The starting design was a 126-residue nanobody directed at a DUF2949 domain-containing protein from Cyanophyceae. All structures and binding outcomes described here were computed from models of the two proteins together, and none was measured.

Target sequence: MGRSSYSQFIRFLQEDLAISASSIDLAERVCGSFGIRNRESDPMPLPMVLWQYGLVTIQQLERIFDWLETA

Starting nanobody, numbered sequentially along the chain: QVQLQESGGGLVQAGGSLRLSCAASERLSSRSVMGWFRQGPGKEREFAAAITLRGGTTYYADSVKGRFTISRDNDKNTVYLQMNSLKPDDTAVYYCAAILWDGPSWISGRQFYVYWGQGTQVTVSS

Here is the predicted structure of the unmutated complex.
């Protein structure tokens, strides 16, 4: 996922799903500590970190992956 | 909400065969992975097998490789686990599970699976 696509993804999380900035920041820090990068065929683990930390519902997670598949 | 329903469990003699099925209540995205975990008495739930829905790529735990075969029927939202040459150590509750994205590093990690069935008991007698 490129930088402009990443910004659009973060806006989707915040604005469409109402996921808090602090939740996203926590998930980003966890992803950063593992050196993980966005790729179309191996998407960033950000959604899975949000899920593992209980920061999103299953319905939100489904919407996230729908967005990633269609974006 | 997606629900996973296992079937096909039961009692079988060692050396025998059994075929498990897992049906999803609705079509999963093409990037999803469906698979099987198992939990024997007093053990942790462990990965057994998985298949990607898009490409049909299969993954197996070393303990089942060569004896178990996973397959899919995307039209029926169903995956199958053919279990041959069963051993008493294969006795376990078998859980169907799914993840929403087919990244290879996610396949065997149970923490990444977001949908789980209720499990079906497989008992292998000597």
């Amino acid at each position: 996922m490129g930088r402009s696509s990443y910004s659009q993804f973060i806006r989707f999380l915040q604005e469409d799903l109402a996921i808090s900035a602090s939740s996203i920041d926590l998930a980003e820090r966890v992803c950063g500590s593992f050196g993980i990068r966005n790729r179309e065929s191996d998407p960033m683990p950000l959604p899975m970190v949000l899920w593992q930390y209980g920061l999103v519902t299953i319905q939100q997670l489904e919407r996230i992956f729908d967005w990633l598949e269609t974006a | 909400q997606v629900q996973l329903q296992e079937s096909g469990g039961g009692l079988v003699q060692a050396g025998g065969s059994l075929r498990l099925s897992c049906a999803a209540s609705e079509r999963l995205s093409s990037r999803s992975v469906m698979g099987w975990f198992r939990q024997g008495p007093g053990k942790e739930r462990e990965f057994a097998a998985a298949i990607t829905l898009r490409g049909g790529t299969t993954y197996y735990a070393d303990s089942v490789k060569g004896r178990f075969t996973i397959s899919r029927d995307n039209d029926k939202n169903t995956v199958y686990l053919q279990m041959n040459s069963l051993k008493p150590d294969d006795t376990a509750v078998y859980y169907c599970a799914a993840i929403l994205w087919d990244g290879p590093s996610w396949i065997s990690g149970r923490q990444f699976y977001v949908y789980w069935g209720q499990g079906t008991q497989v008992t292998v007698s000597s």

The binder engaged mainly through CDR3. Its L100 rested against target L61, E62 and F65, and its W101 against target P43, F65, L68 and E69. Binder W106 covered target P45 and M48, binder F112 also met M48, and binder V114 lay against target W51, I58 and L61. Binder Y115 contacted target I58 and E62, hydrogen-bonding to the latter. From CDR1, S30 hydrogen-bonded to target E69. Swap positions always refer to the binder.

The first mutant combined S to L at position 30, L to F at 100, G to S at 103 and V to P at 114. The serine had bonded to target E69, the glycine had grazed target D42, and the leucine and valine had shared target L61. The prediction was reduced binding, so the starting design remained the best design so far. No reliable pose emerged. A lost hydrogen bond, extra bulk or proline's backbone constraint could each have contributed.

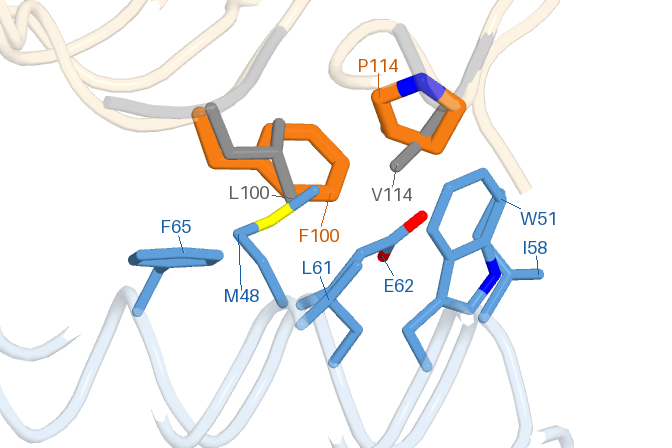
V to P at 114 and L to F at 100 near target W51, I58, L61 and F65, with old side chains gray, new ones orange and target residues blue. Throughout, dashed lines are the polar contacts of just the one model drawn; the text goes by what most predictions agree on, which may be fewer bonds.

The next swap, Y to N at position 115, replaced the tyrosine touching target I58 and E62. In comparison to the best design so far, this binder showed a predicted loss of affinity. Its placement was uncertain, but asparagine is probably too short to cover the isoleucine while reaching the glutamate.

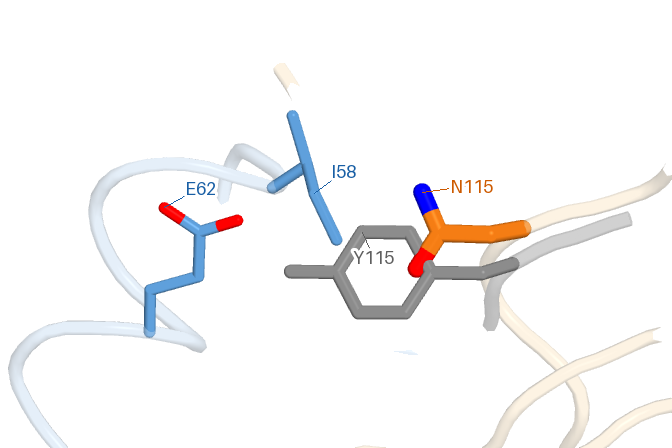
Y to N at 115 beside target I58 and E62.

Another mutant carried S to D at position 29, L to I at 100, W to Y at 101 and Q to Y at 111. The middle pair had flanked target F65, while the serine had brushed target E69 and the glutamine target W51 and Q52. Its computed affinity trailed far behind that of the best design so far, and it found no dependable pose. Reshaping both residues around target F65 may have loosened the fit, and the aspartate may have repelled target E69.

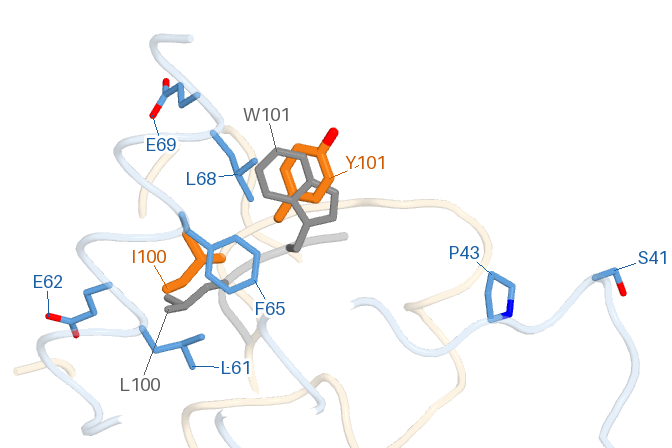
W to Y at 101 and L to I at 100 near target P43, L61, F65 and L68.

R to Y at position 31, L to A at 100, W to Y at 101 and Y to M at 115 came next. The arginine had only skirted target E69, whereas the others had covered the target's helical surface from I58 to E69. Binding was predicted to fall sharply. The complex could not be modelled with confidence, plausibly because smaller side chains left too much hydrophobic surface uncovered.

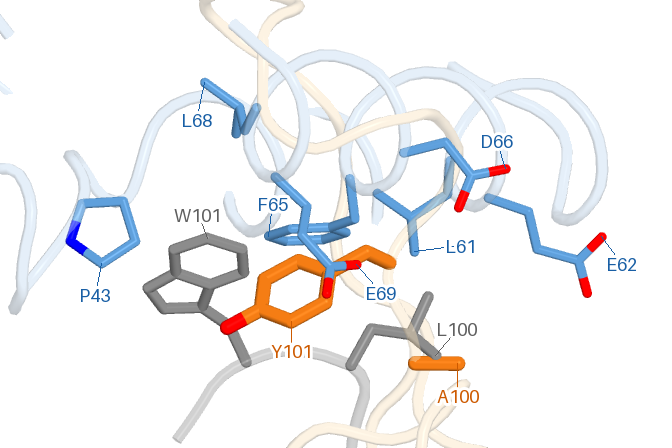
W to Y at 101 and L to A at 100, laid onto the earlier pose near target L61, F65 and L68.

The following mutant joined S to N at position 29, S to R at 30 and R to K at 31, all previously beside target E69, with Q to F at 111, which had lightly touched target W51 and Q52. Compared with the best design so far, it showed essentially no change in predicted affinity and was not kept. Binder R30 formed a salt bridge and a backbone hydrogen bond with target E69, and binder K31 leaned on the same glutamate. Binder N29 grazed target F65, D66 and E69, and binder F111 made a backbone hydrogen bond with target Q52. These additions brought no evident net benefit.

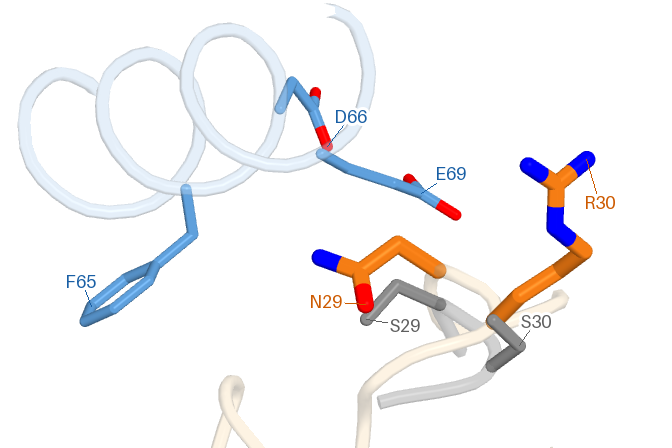
S to R at 30 and S to N at 29 beside target F65, D66 and E69.

S to N at position 29 and R to S at 31, both marginal neighbors of target E69, were then combined with F to D at 112 and Y to I at 115, which had contacted target M48 and target I58 and E62, respectively. The resulting computed affinity fell well short of the best design so far. No credible pose was obtained. Aspartate is a poor partner for methionine and isoleucine cannot supply tyrosine's hydrogen bond, so either may have mattered.

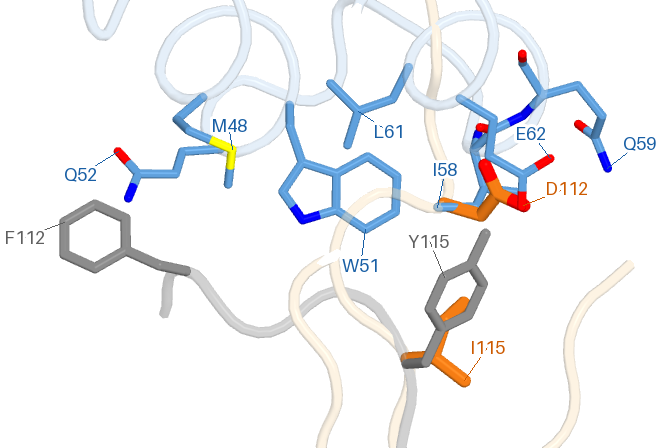
Y to I at 115 and F to D at 112, laid onto the earlier pose near target M48, I58 and E62.

A further mutant contained S to Q at position 30, R to A at 31, L to F at 100 and G to N at 103. The original residues had met target E69 from CDR1, and target L61, E62, F65 and, faintly, D42 from CDR3. The calculation indicated weaker binding, with no settled pose. Phenylalanine may have crowded the leucine's site, although the CDR1 swaps were equally possible causes.

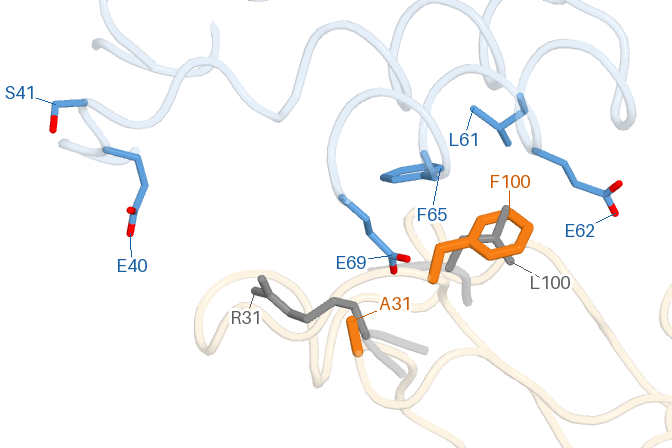
L to F at 100 and R to A at 31 near target L61, E62, F65 and E69.

R to Q at position 31 was tested alone, at a residue that had made only glancing contact with target E69. Relative to the best design so far, the binder lost predicted affinity and lacked a trustworthy pose. So light a contact hardly explained this, but attraction between a positive side chain and the acidic target surface might, given that lysine had been tolerated here alongside other swaps.

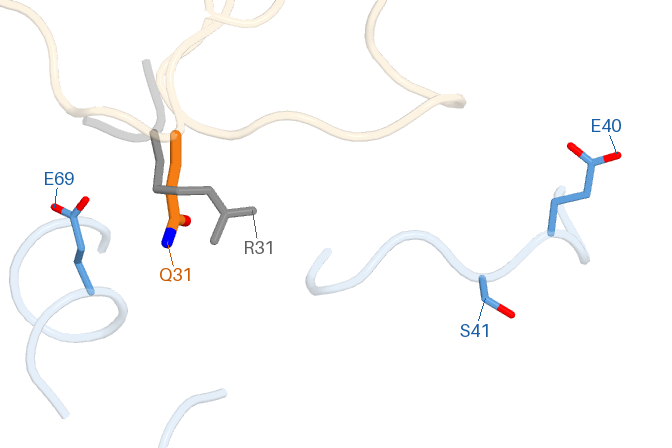
R to Q at 31 near target E40, S41 and E69.

R to K at position 31, at the fringe of target E69, was next paired with F to P at 112, which had rested on target M48. The pair conferred a modelled affinity far below that of the best design so far, and the binding mode was unresolved. Because lysine preserved the charge, proline was the likelier cause, removing an aromatic ring and constraining CDR3.

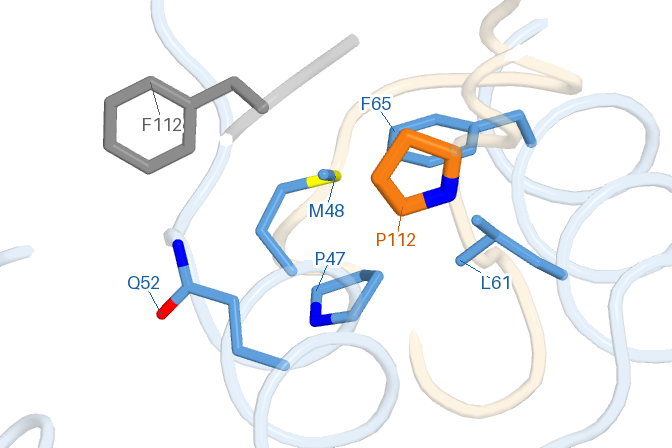
F to P at 112, laid onto the earlier pose near target P47, M48 and Q52.

The next mutant had S to E at position 29, R to L at 31, W to I at 101 and F to L at 112. The CDR1 residues had bordered target E69, the tryptophan had spanned target P43, F65, L68 and E69, and the phenylalanine had met target M48. Much weaker binding was predicted, without a convincing pose. Aliphatic side chains may not have replaced the broad rings, and CDR1 had also become more negative beside a target glutamate.

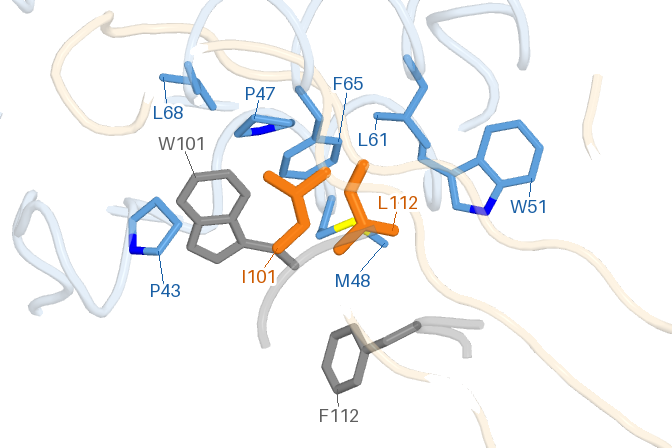
W to I at 101 and F to L at 112, laid onto the earlier pose near target P43, M48, F65 and L68.

G to S at position 103 and Q to E at 111, lightly touching target D42 and target W51 and Q52, respectively, accompanied F to I at 112 and V to L at 114, which had covered target M48, W51, I58 and L61. Against the best design so far, this binder showed lower computed affinity and could not be placed reliably. The swaps at 112 and 114 preserved hydrophobicity, hinting that shape mattered too, though neither was isolated.

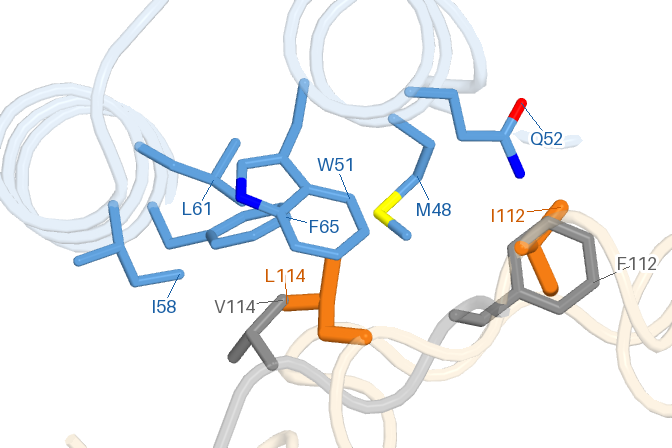
V to L at 114 and F to I at 112 near target M48, W51, I58 and L61.

G to D at position 103 altered only the glycine that grazed target D42. The predicted affinity greatly exceeded that of the best design so far, and this mutant took its place. The aspartate lay near the like charge of target D42, binder W106 moved from target P45 to F65, and binder W101 lost target P43. These contacts did not explain the gain. Replacing a flexible glycine may have favored a better loop conformation.

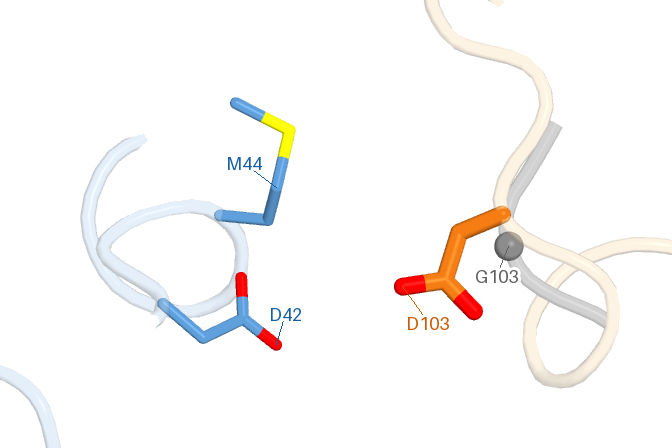
G to D at 103 beside target D42 and M44.

On this background, S to R at position 30 and F to D at 112 replaced the hydrogen-bond partner of target E69 and the ring on target M48. The prediction was a steep drop in binding. Binder R30 scarcely reached target E69, and binder D112 only brushed target M48 and Q52. Since arginine had been tolerated earlier, losing the hydrophobic ring was the more probable cause.

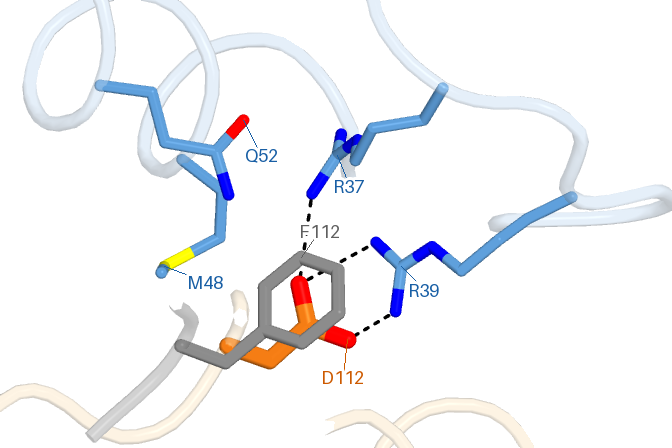
F to D at 112 near target R37, R39, M48 and Q52.

S to R at position 30 was also combined with L to R at 53 in CDR2, I to A at 99 and F to Y at 112. The serine and phenylalanine had engaged target E69 and M48, respectively, while the other two had no persistent target contact. In comparison to the best design so far, the binder gained predicted affinity, and all four swaps were carried forward. Binder R30 formed a salt bridge with target E69, and binder Y112 stayed on target M48. Binder R53 and A99 made no lasting contact, and binder V114 lost target L61. Charge pairing with the ring preserved was a plausible explanation, but no single swap could be credited.

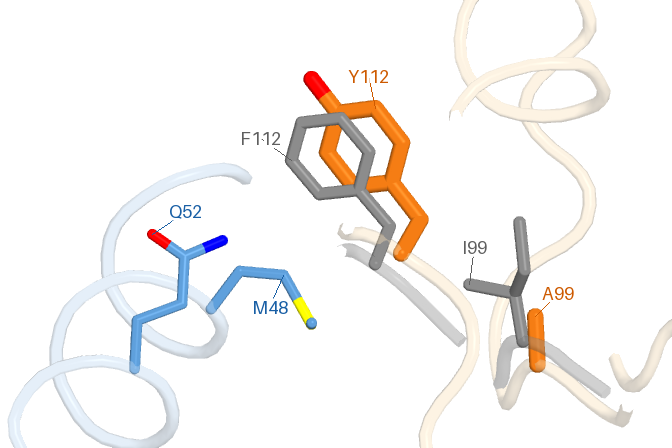
F to Y at 112 and I to A at 99, shown with target M48 and Q52.

L to I at position 100, Y to S at 112, V to L at 114 and Y to L at 115 then changed residues that together covered target M48, W51, I58, L61, E62 and F65. The computed affinity lagged far behind the best design so far, and no clear pose remained. Removing two rings and the hydrogen bond to target E62 probably disrupted the central interface.

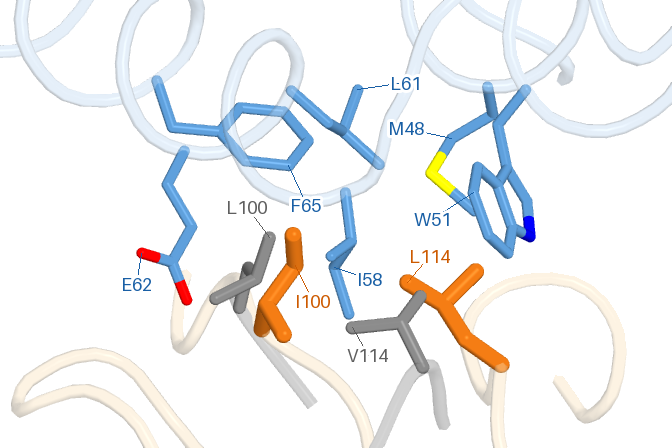
L to I at 100 and V to L at 114 near target W51, I58, L61 and F65.

Another mutant paired S to R at position 105, formerly just touching target E40, with Y to R at 115, formerly on target I58 and bonded to E62. Binding was predicted to weaken greatly. Binder R105 made a salt bridge with target D42, while binder R115 retained target I58 but not the bond to E62. The new ion pair may have failed to offset the missing tyrosine, or may itself have displaced the loop.

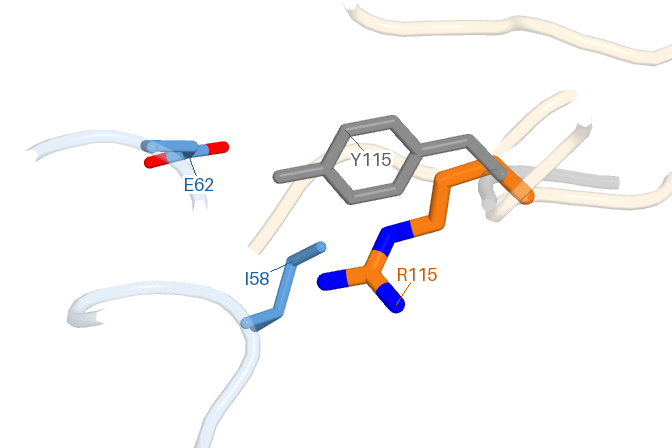
Y to R at 115 beside target I58 and E62.

G to D at position 55 changed a CDR2 residue with no stable target contact. Relative to the best design so far, predicted affinity was about unchanged, and the swap was not retained. The aspartate likewise stayed clear of the target, which probably explained its neutrality.

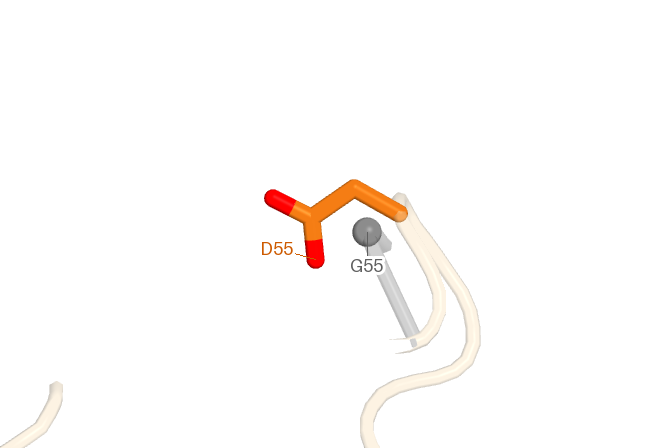
G to D at 55, with no target residue close enough to draw.

S to R at position 108 and G to S at 109 replaced two CDR3 residues that had not consistently touched the target. Their computed affinity surpassed that of the best design so far, and both were kept. Binder R108 sat near the like charge of target R39, and binder S109 grazed target N38. Binder S105 gained a backbone hydrogen bond with target N38, and binder W106 traded target M48 and F65 for I36 and R37. The benefit therefore seemed indirect, perhaps from seating CDR3 against the target's loop.

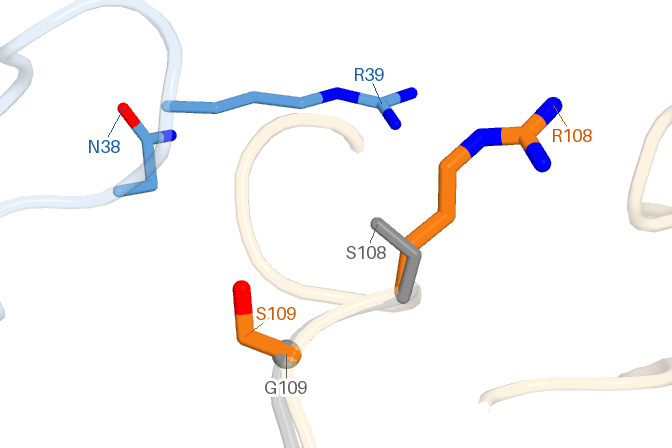
S to R at 108 and G to S at 109 near target N38 and R39, with the old binder laid onto the new pose.

L to R at position 100 replaced the leucine nestled against target L61, E62 and F65. The calculation gave much poorer binding. The arginine kept target F65 and formed salt bridges with target D66 and E69, but left L61 and E62, while binder S105 and W106 lost their hold on target N38. Exposed ion pairs, and a new hydrogen bond from binder S29 to target E69, apparently could not replace the leucine's close hydrophobic fit.

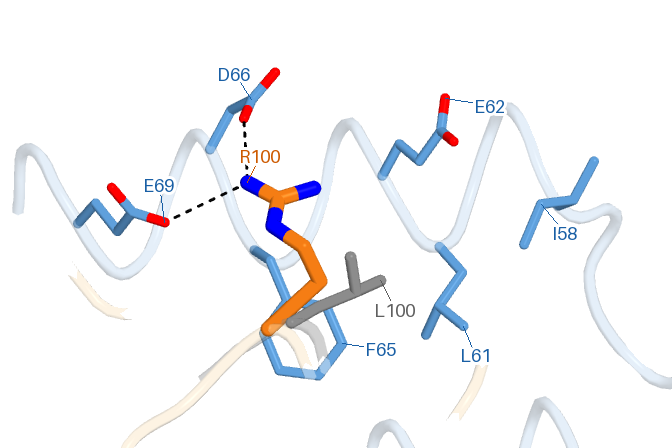
L to R at 100 near target L61, E62, F65, D66 and E69.

The best design overall carried S to R at position 30, L to R at 53, I to A at 99, G to D at 103, S to R at 108, G to S at 109 and F to Y at 112. It was predicted to bind far better than the start, with a confidently modelled interface.

Final nanobody: QVQLQESGGGLVQAGGSLRLSCAASERLSRRSVMGWFRQGPGKEREFAAAITRRGGTTYYADSVKGRFTISRDNDKNTVYLQMNSLKPDDTAVYYCAAALWDDPSWIRSRQYYVYWGQGTQVTVSS

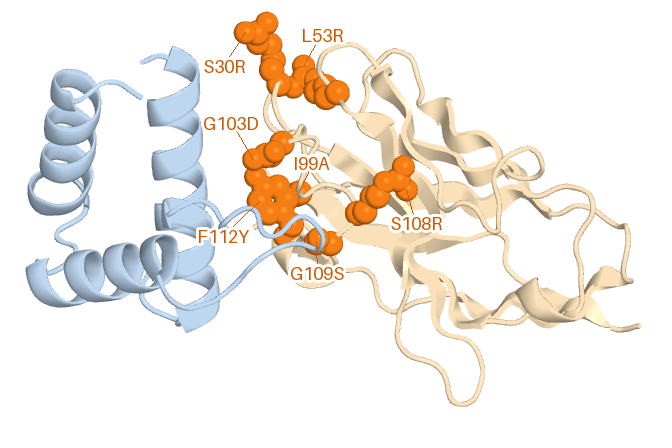
The final complex, with the target pale blue, the binder pale orange and side chains differing from the start as orange spheres.

Overall, the predictions favored close hydrophobic coverage of the target's helices. This came from binder L100 against target L61, E62 and F65, binder W101 against target F65, L68 and E69, an aromatic residue at 112 against target P45 and M48, and binder V114 against target M48, W51 and I58. Tyrosine at 115 both covered target I58 and hydrogen-bonded to E62. Of these positions, only 100 and 115 were swapped alone, so support for the others was less direct.

Around that core, the models favored positive side chains at binder 30 and 31 beside target E69, aspartate at 103, and arginine with serine at 108 and 109. Binder W106, never swapped, lay along target I36 to N38 and P43 to P45, hydrogen-bonding to the backbone of P43, with binder S105 bonded to target N38. The predictions argued against shrinking the aromatic residues, introducing proline or charge into the hydrophobic core, removing the positive charge at 31, or trading a well-fitted hydrophobic contact for salt bridges.